# Side-chain requirements of a minibinder against an MSMEG_0570 family protein

## The starting design and its interface

The starting design is a 64-residue minibinder that lays two helices against a helical face of its target, an MSMEG_0570 family nitrogen starvation response protein from Alphaproteobacteria.

Target sequence: MPEVRFTLRWPDGSEDVCYSPSTVITRFFTVGESYALPDFLTRARIGYEKASMRVAERYGYACTAAMAELDRIEARAATFEGQAEAAVACTAMSQ

Starting binder sequence: SAIEDILEYMAIMARRYAKWIREMRRNGASPELIRLVTFLFMEDLREALRALREEIEKEGEEEQ

Predicted structure:
Amino acid sequence: MPEVRFTLRWPDGSEDVCYSPSTVITRFFTVGESYALPDFLTRARIGYEKASMRVAERYGYACTAAMAELDRIEARAATFEGQAEAAVACTAMSQ
Amino acid sequence: SAIEDILEYMAIMARRYAKWIREMRRNGASPELIRLVTFLFMEDLREALRALREEIEKEGEEEQ
């Protein structure tokens, strides 16, 4: 099962390494690109829902891990919602 | 049957993609992102059709 790890840089300069159980997330984020916070959240939500679908369809496992990771990402994004022009960058991706 | 299961999966899949596209339009997603998600649907549909063809061929063999 091809898992992916990718690194986000938040508007405060901090970085998080995120997990996805499916490579489908790589279709939504490109290393070196920044996304306005609403666009970032749309990509993350659909990407993780799709990743969760793929895992459930093939293995019956890991749906909770994908949705837990999305929950963590959404919680962190919420801390920046009052910030004008907040953007999130994808700085690394590995398989 | 396996054929019925695949057809039901295709229906569920199409409904989920339609929901995602409606939400993306409602939220002002770029045409680029909408095209990406639509292309992902086309990829999934191709795989489902391949699986369906394999099941039809398998049932033909079982009739021998």

On the binder's first helix, W20 lies against target I46, E49, K50 and M53, flanked by binder R16 on M53 and M24 on I46. On the second helix, L33, L36, V37 and L40 gather around target F28, while binder E32, E43 and D44 form salt bridges with target R43, R27 and K50, respectively.

All structures and effects described here are computed predictions, untested by experiment. Each variant is made from the running best, initially the starting design, and compared with it.

## The F28 patch and the region around E57

The first variant carries L33Q, replacing a binder leucine that rests against target F28, T42 and R43. Its predicted hold on the target is far looser. No reliable bound arrangement emerges, plausibly because a polar amide is a poor partner for the ring of F28.

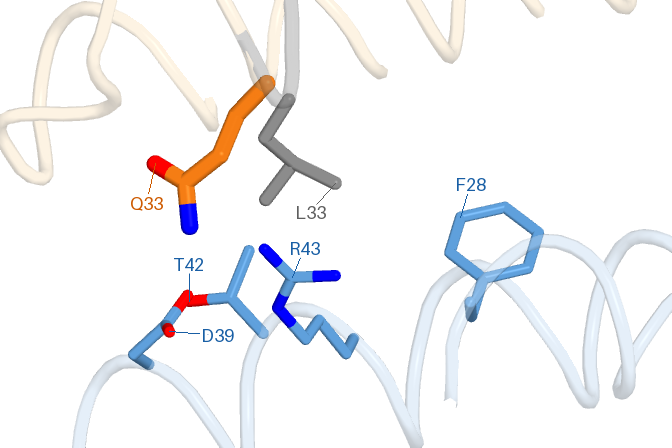
L33Q overlaid on the earlier design's pose, with the old side chain gray, the new one orange and target F28, D39, T42 and R43 blue. In every panel, a dashed line is a polar contact in that particular model; a bond that most other predictions lack is treated as absent in the text.

Y9F removes the hydroxyl from a tyrosine that touches and hydrogen-bonds to target E57, while E47R reverses a binder charge with no steady partner. Together they are predicted to favor binding, and both enter the running best. F9 stays against E57, and R47 forms a salt bridge with it despite lying near the like charge of target R54. Elsewhere, binder K19 pairs with target E49, and binder E43 loses target R27. Better charge matching around E57 may explain the gain, although neither mutation is isolated.

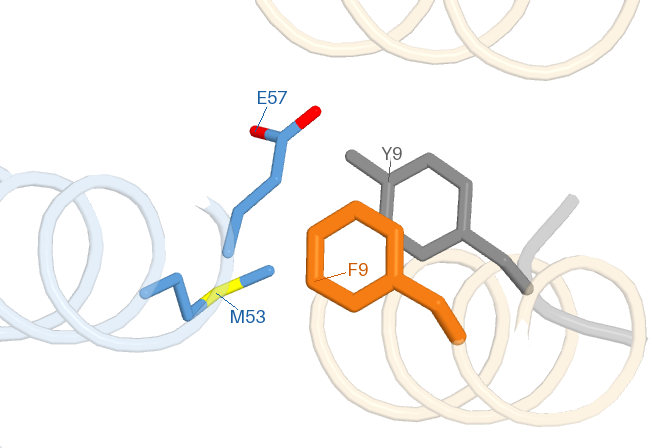
Y9F beside target M53 and E57.

L33F and L40M replace leucines that both touch target F28, the first also meeting R43 and the second V24. This binder is predicted to underperform the running best. F33 keeps its partners and M40 additionally reaches target R27 and K50, but binder L36 and V37 lose F28. The new side chains may crowd their neighbors off the ring.

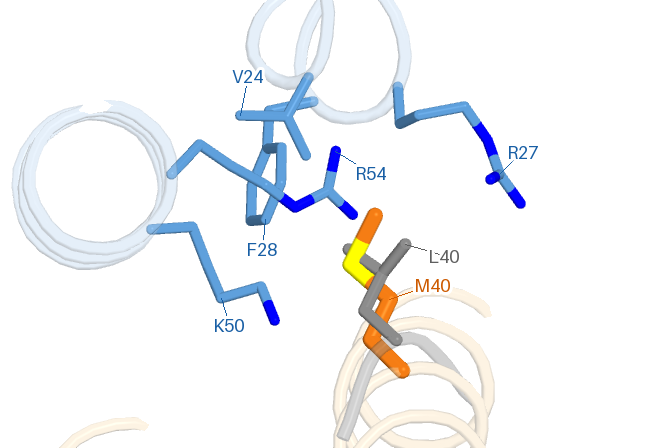
L40M among target V24, R27, F28, K50 and R54.

M13I alters a methionine lying on target M53, and D44P replaces an aspartate paired with target K50 and R54. Computed affinity stands far below that of the running best, and the binder cannot be placed with confidence. Proline removes the charge and probably disturbs the second helix, though this pair alone cannot assign the loss.

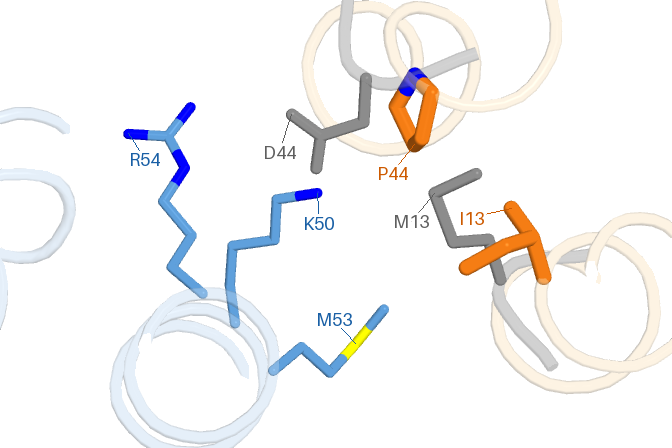
D44P and M13I with target K50, M53 and R54.

R26E and A51N change one position on each binder helix, neither in steady contact with the target. Carrying both, the binder is improved in predicted binding and becomes the running best. E26 still has no steady partner and N51 only grazes target E57, so the contacts do not explain the gain.

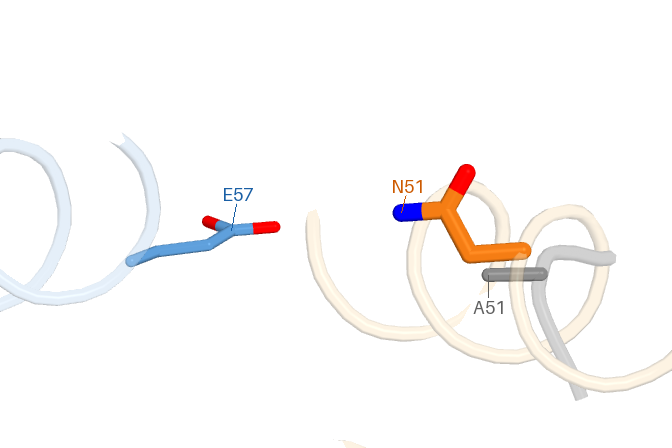
A51N near target E57.

## The nonpolar surface from F28 to M53

L36P places proline where a second-helix leucine leans on target R27 and F28. The modelled hold becomes much looser. No dependable complex is found, probably because proline gives up leucine's packing and cannot donate a helical backbone hydrogen bond.

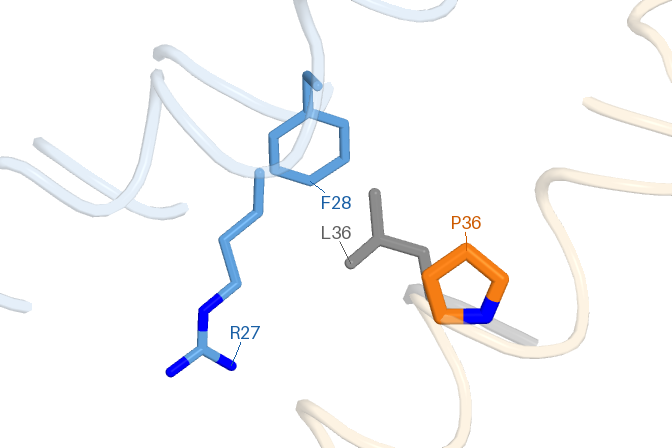
L36P beside target R27 and F28.

L40D puts a carboxylate in place of the leucine covering target V24, R27 and F28. It is predicted to disfavor binding strongly. D40 forms salt bridges with target R27 and K50, yet binder L33 and V37 come away from F28. The new ion pairs apparently cannot make up for uncovering this nonpolar patch.

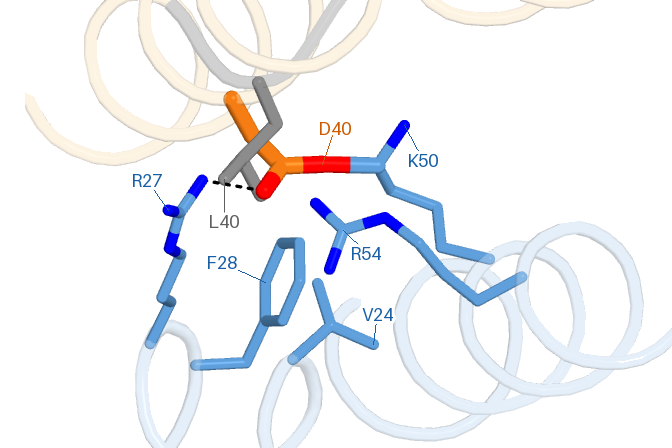
L40D among target V24, R27, F28, K50 and R54.

F9N and W20K replace two first-helix aromatics, the phenylalanine on target M53 and E57 and the tryptophan spanning target I46, E49, K50 and M53. The binder is expected to underperform the running best by a wide margin. N9 has no steady contact and K20 only pairs with E49, while binder M13 loses M53 and V37 loses F28. Reduced nonpolar coverage is a likely cause, but each mutation's share is unknown.

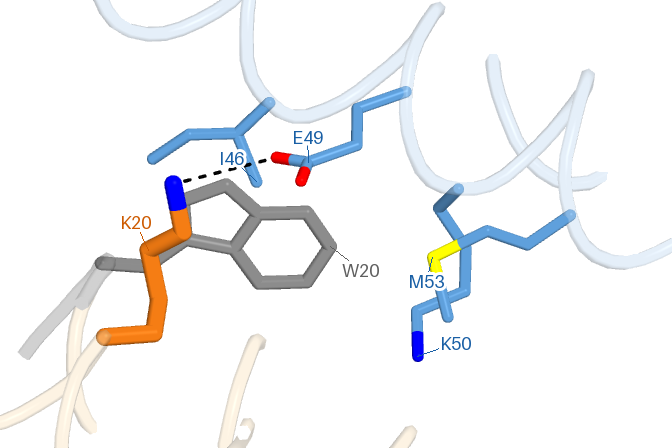
W20K with target I46, E49, K50 and M53.

V37L lengthens a binder side chain seated against target F28 and I46. Predicted affinity falls far below that of the running best. L37 merely brushes I46, and binder M13 and W20 both lose target M53. The site seems to fit valine closely enough that one more carbon shifts the other helix as well.

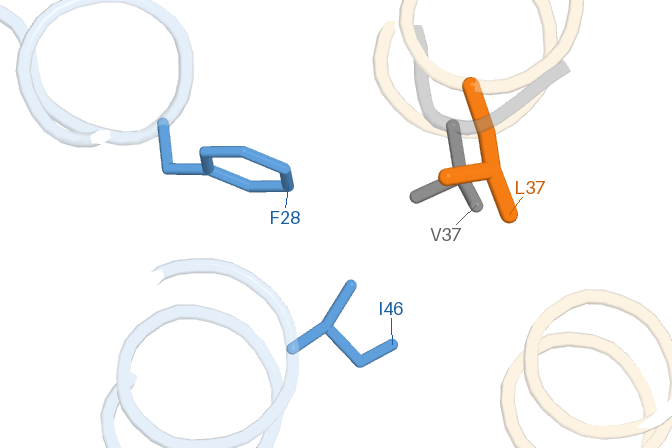
V37L beside target F28 and I46.

## The charged edge at K50 and R54

D44P now appears alone, removing the aspartate that bridges target K50 and R54 close to the like-charged E57. The binder is severely impaired in predicted binding. Again it finds no credible placement, so this mutation suffices without M13I, although lost charge and helix distortion cannot be separated.

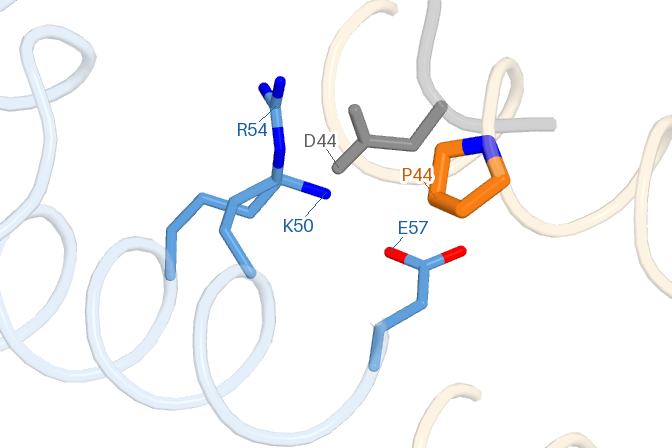
D44P with target K50, R54 and E57.

I12A trims a binder residue with no steady target contact, and E43D shortens a glutamate now paired with target R54. The computed hold is looser. D43 scarcely reaches R54, and binder M13 leaves target M53. Glutamate's length probably sustains the salt bridge, though I12A could contribute by unsettling its neighbor M13.

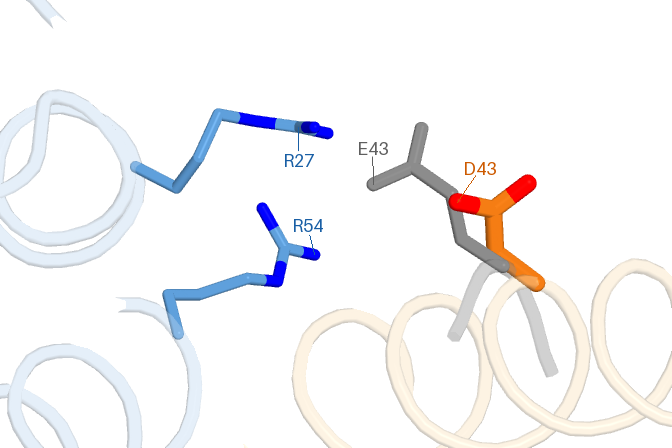
E43D near target R27 and R54.

## Around F28 and I46

V37W enlarges the valine on target F28 and I46, while L40Q substitutes an amide for the leucine on target V24, R27 and F28. The pair heavily disfavors modelled binding. No convincing complex remains, consistent with the earlier signs that position 37 resists bulk and position 40 resists polarity.

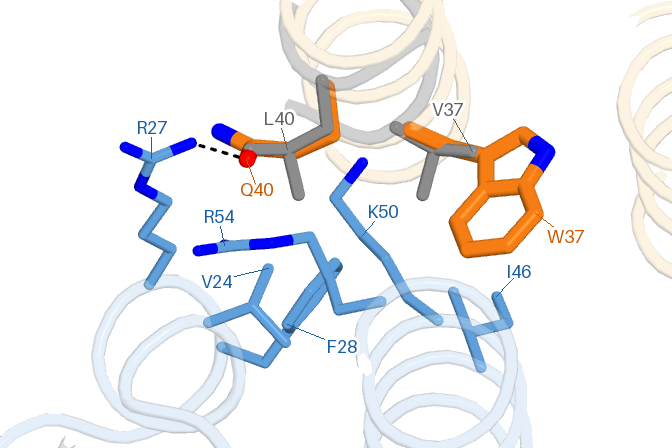
L40Q and V37W among target V24, R27, F28 and I46.

M24W introduces an indole where binder methionine rests on target I46. This variant is predicted to underperform the running best. W24 only skims I46, binder W20 loses target M53, and binder R16 replaces K19 as the salt-bridge partner of target E49. The rigid ring may be too bulky to settle where methionine does.

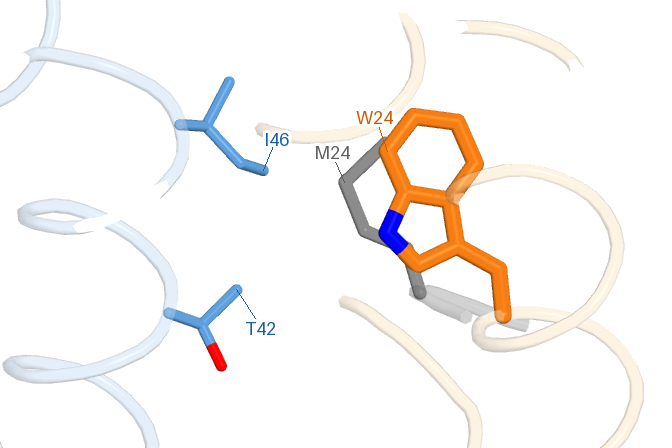
M24W beside target T42 and I46.

L36I moves the branch point of a side chain on target R27 and F28, and R47E reverses the charge paired with target E57. Expected affinity stands below that of the running best. I36 keeps the same partners, whereas E47 has none and binder M13 loses target M53. Repulsion from E57 is a reasonable explanation, though isoleucine's shape may also matter.

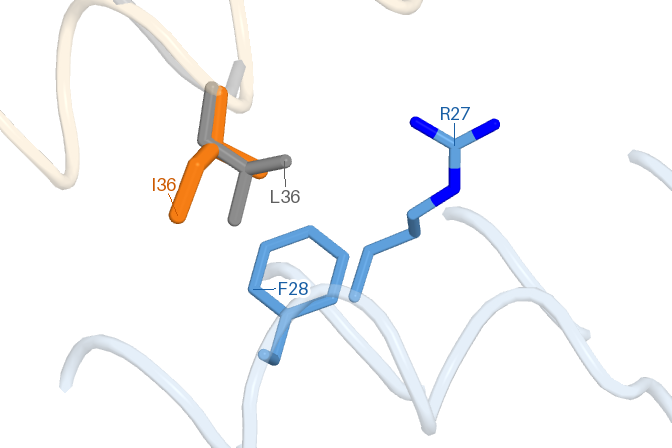
L36I beside target R27 and F28.

L33K brings a positive charge to the binder position touching target F28 and R43. Carrying it, the binder is greatly impaired in computed binding. As with glutamine, no trustworthy placement results, suggesting that this position needs a nonpolar side chain. Lysine may also repel R43.

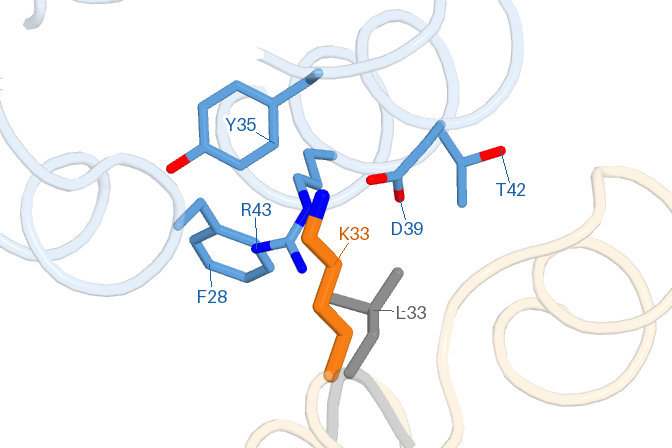
L33K overlaid on the earlier design's pose, with target F28, Y35, D39, T42 and R43.

## The target helix from T42 to E57

R16M replaces an arginine lying on target M53, and R47S replaces the one paired with target E57. The predicted hold is neither appreciably tighter nor looser, and the running best is kept. M16 touches target E49 and M53, S47 has no steady partner, and binder E43 loses target R54. Either the lost salt bridges contribute little or methionine compensates for them.

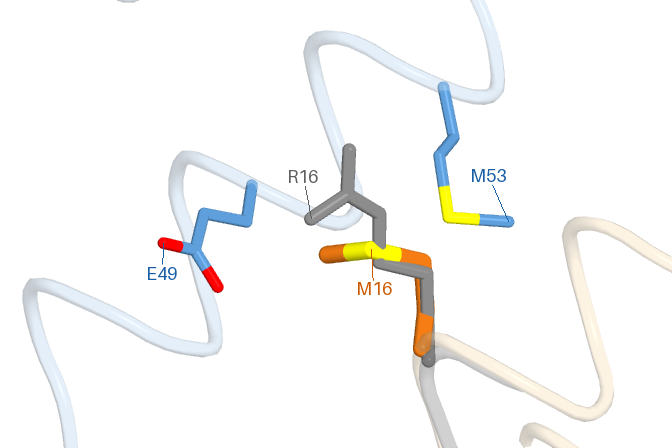
R16M with target E49 and M53.

F9Y and R47E restore the starting residues where phenylalanine meets target M53 and E57 and arginine pairs with E57. The reversal is predicted to disfavor binding. Y9 regains its hydrogen bond to E57 but loses M53, E47 has no steady contact, and binder E43 parts from target R54. This supports the earlier gain from the opposite pair, still without separating the mutations.

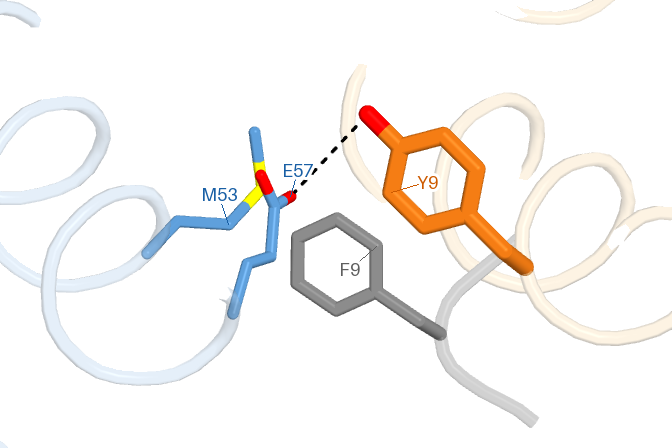
F9Y beside target M53 and E57.

M24L changes the methionine on target I46, while R47S again removes the arginine paired with target E57. This binder roughly matches the running best in predicted binding and is not carried forward. L24 keeps I46, and S47 makes no steady contact. Since both S47 variants are level and both R47E variants are worse, avoiding a negative charge here may matter more than making the salt bridge.

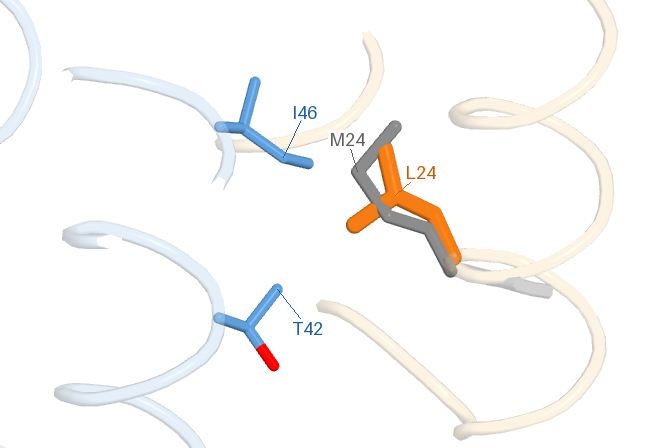
M24L beside target T42 and I46.

W20N substitutes a small amide for the tryptophan that covers target I46, E49, K50 and M53 and hydrogen-bonds to E49. Predicted affinity stands above that of the running best, and the mutation is retained. N20 preserves the I46 contact and the hydrogen bond. Binder R16 now also lies against E49 and M24 against target T42, although K19 loses its salt bridge. The smaller residue may let its neighbors settle closer, which also suggests that the loss with F9N and W20K is not simply due to the missing indole.

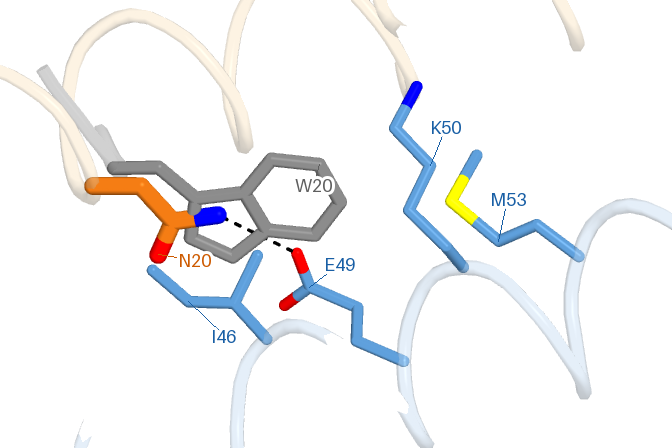
W20N with target I46, E49, K50 and M53.

## The complete interface

The overall best design carries Y9F, W20N, R26E, E47R and A51N. It is predicted to bind far better than the starting design, and its interface is modelled with confidence.

Final binder sequence: SAIEDILEFMAIMARRYAKNIREMRENGASPELIRLVTFLFMEDLRRALRNLREEIEKEGEEEQ

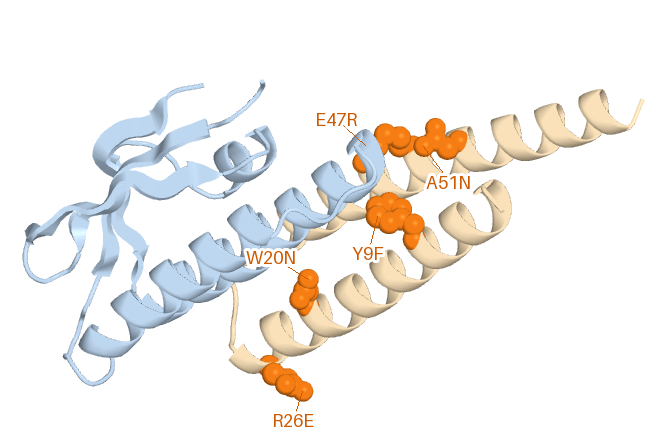
The whole final complex, with the target pale blue, the binder pale orange and side chains that differ from the start as orange spheres.

Above all, the predictions favor closely fitted aliphatic side chains around target F28: leucine at binder positions 33, 36 and 40, and valine at 37. Along the first helix, they favor F9 and M13 against target M53, methionine or perhaps leucine at 24 against I46, and asparagine over tryptophan at 20 as a hydrogen-bond partner for E49. At the charged edge, the favored design presents E43 to target R54 and D44 to K50 and R54, with arginine at 47 facing E57, where a neutral residue may also serve. Several of these preferences rest on paired mutations and are correspondingly less certain.

The predictions argue against polar or charged residues at binder positions 33 and 40, added bulk at 37, tryptophan at 24, proline within the second helix and, more tentatively, a shorter acid at 43 or a negative charge at 47.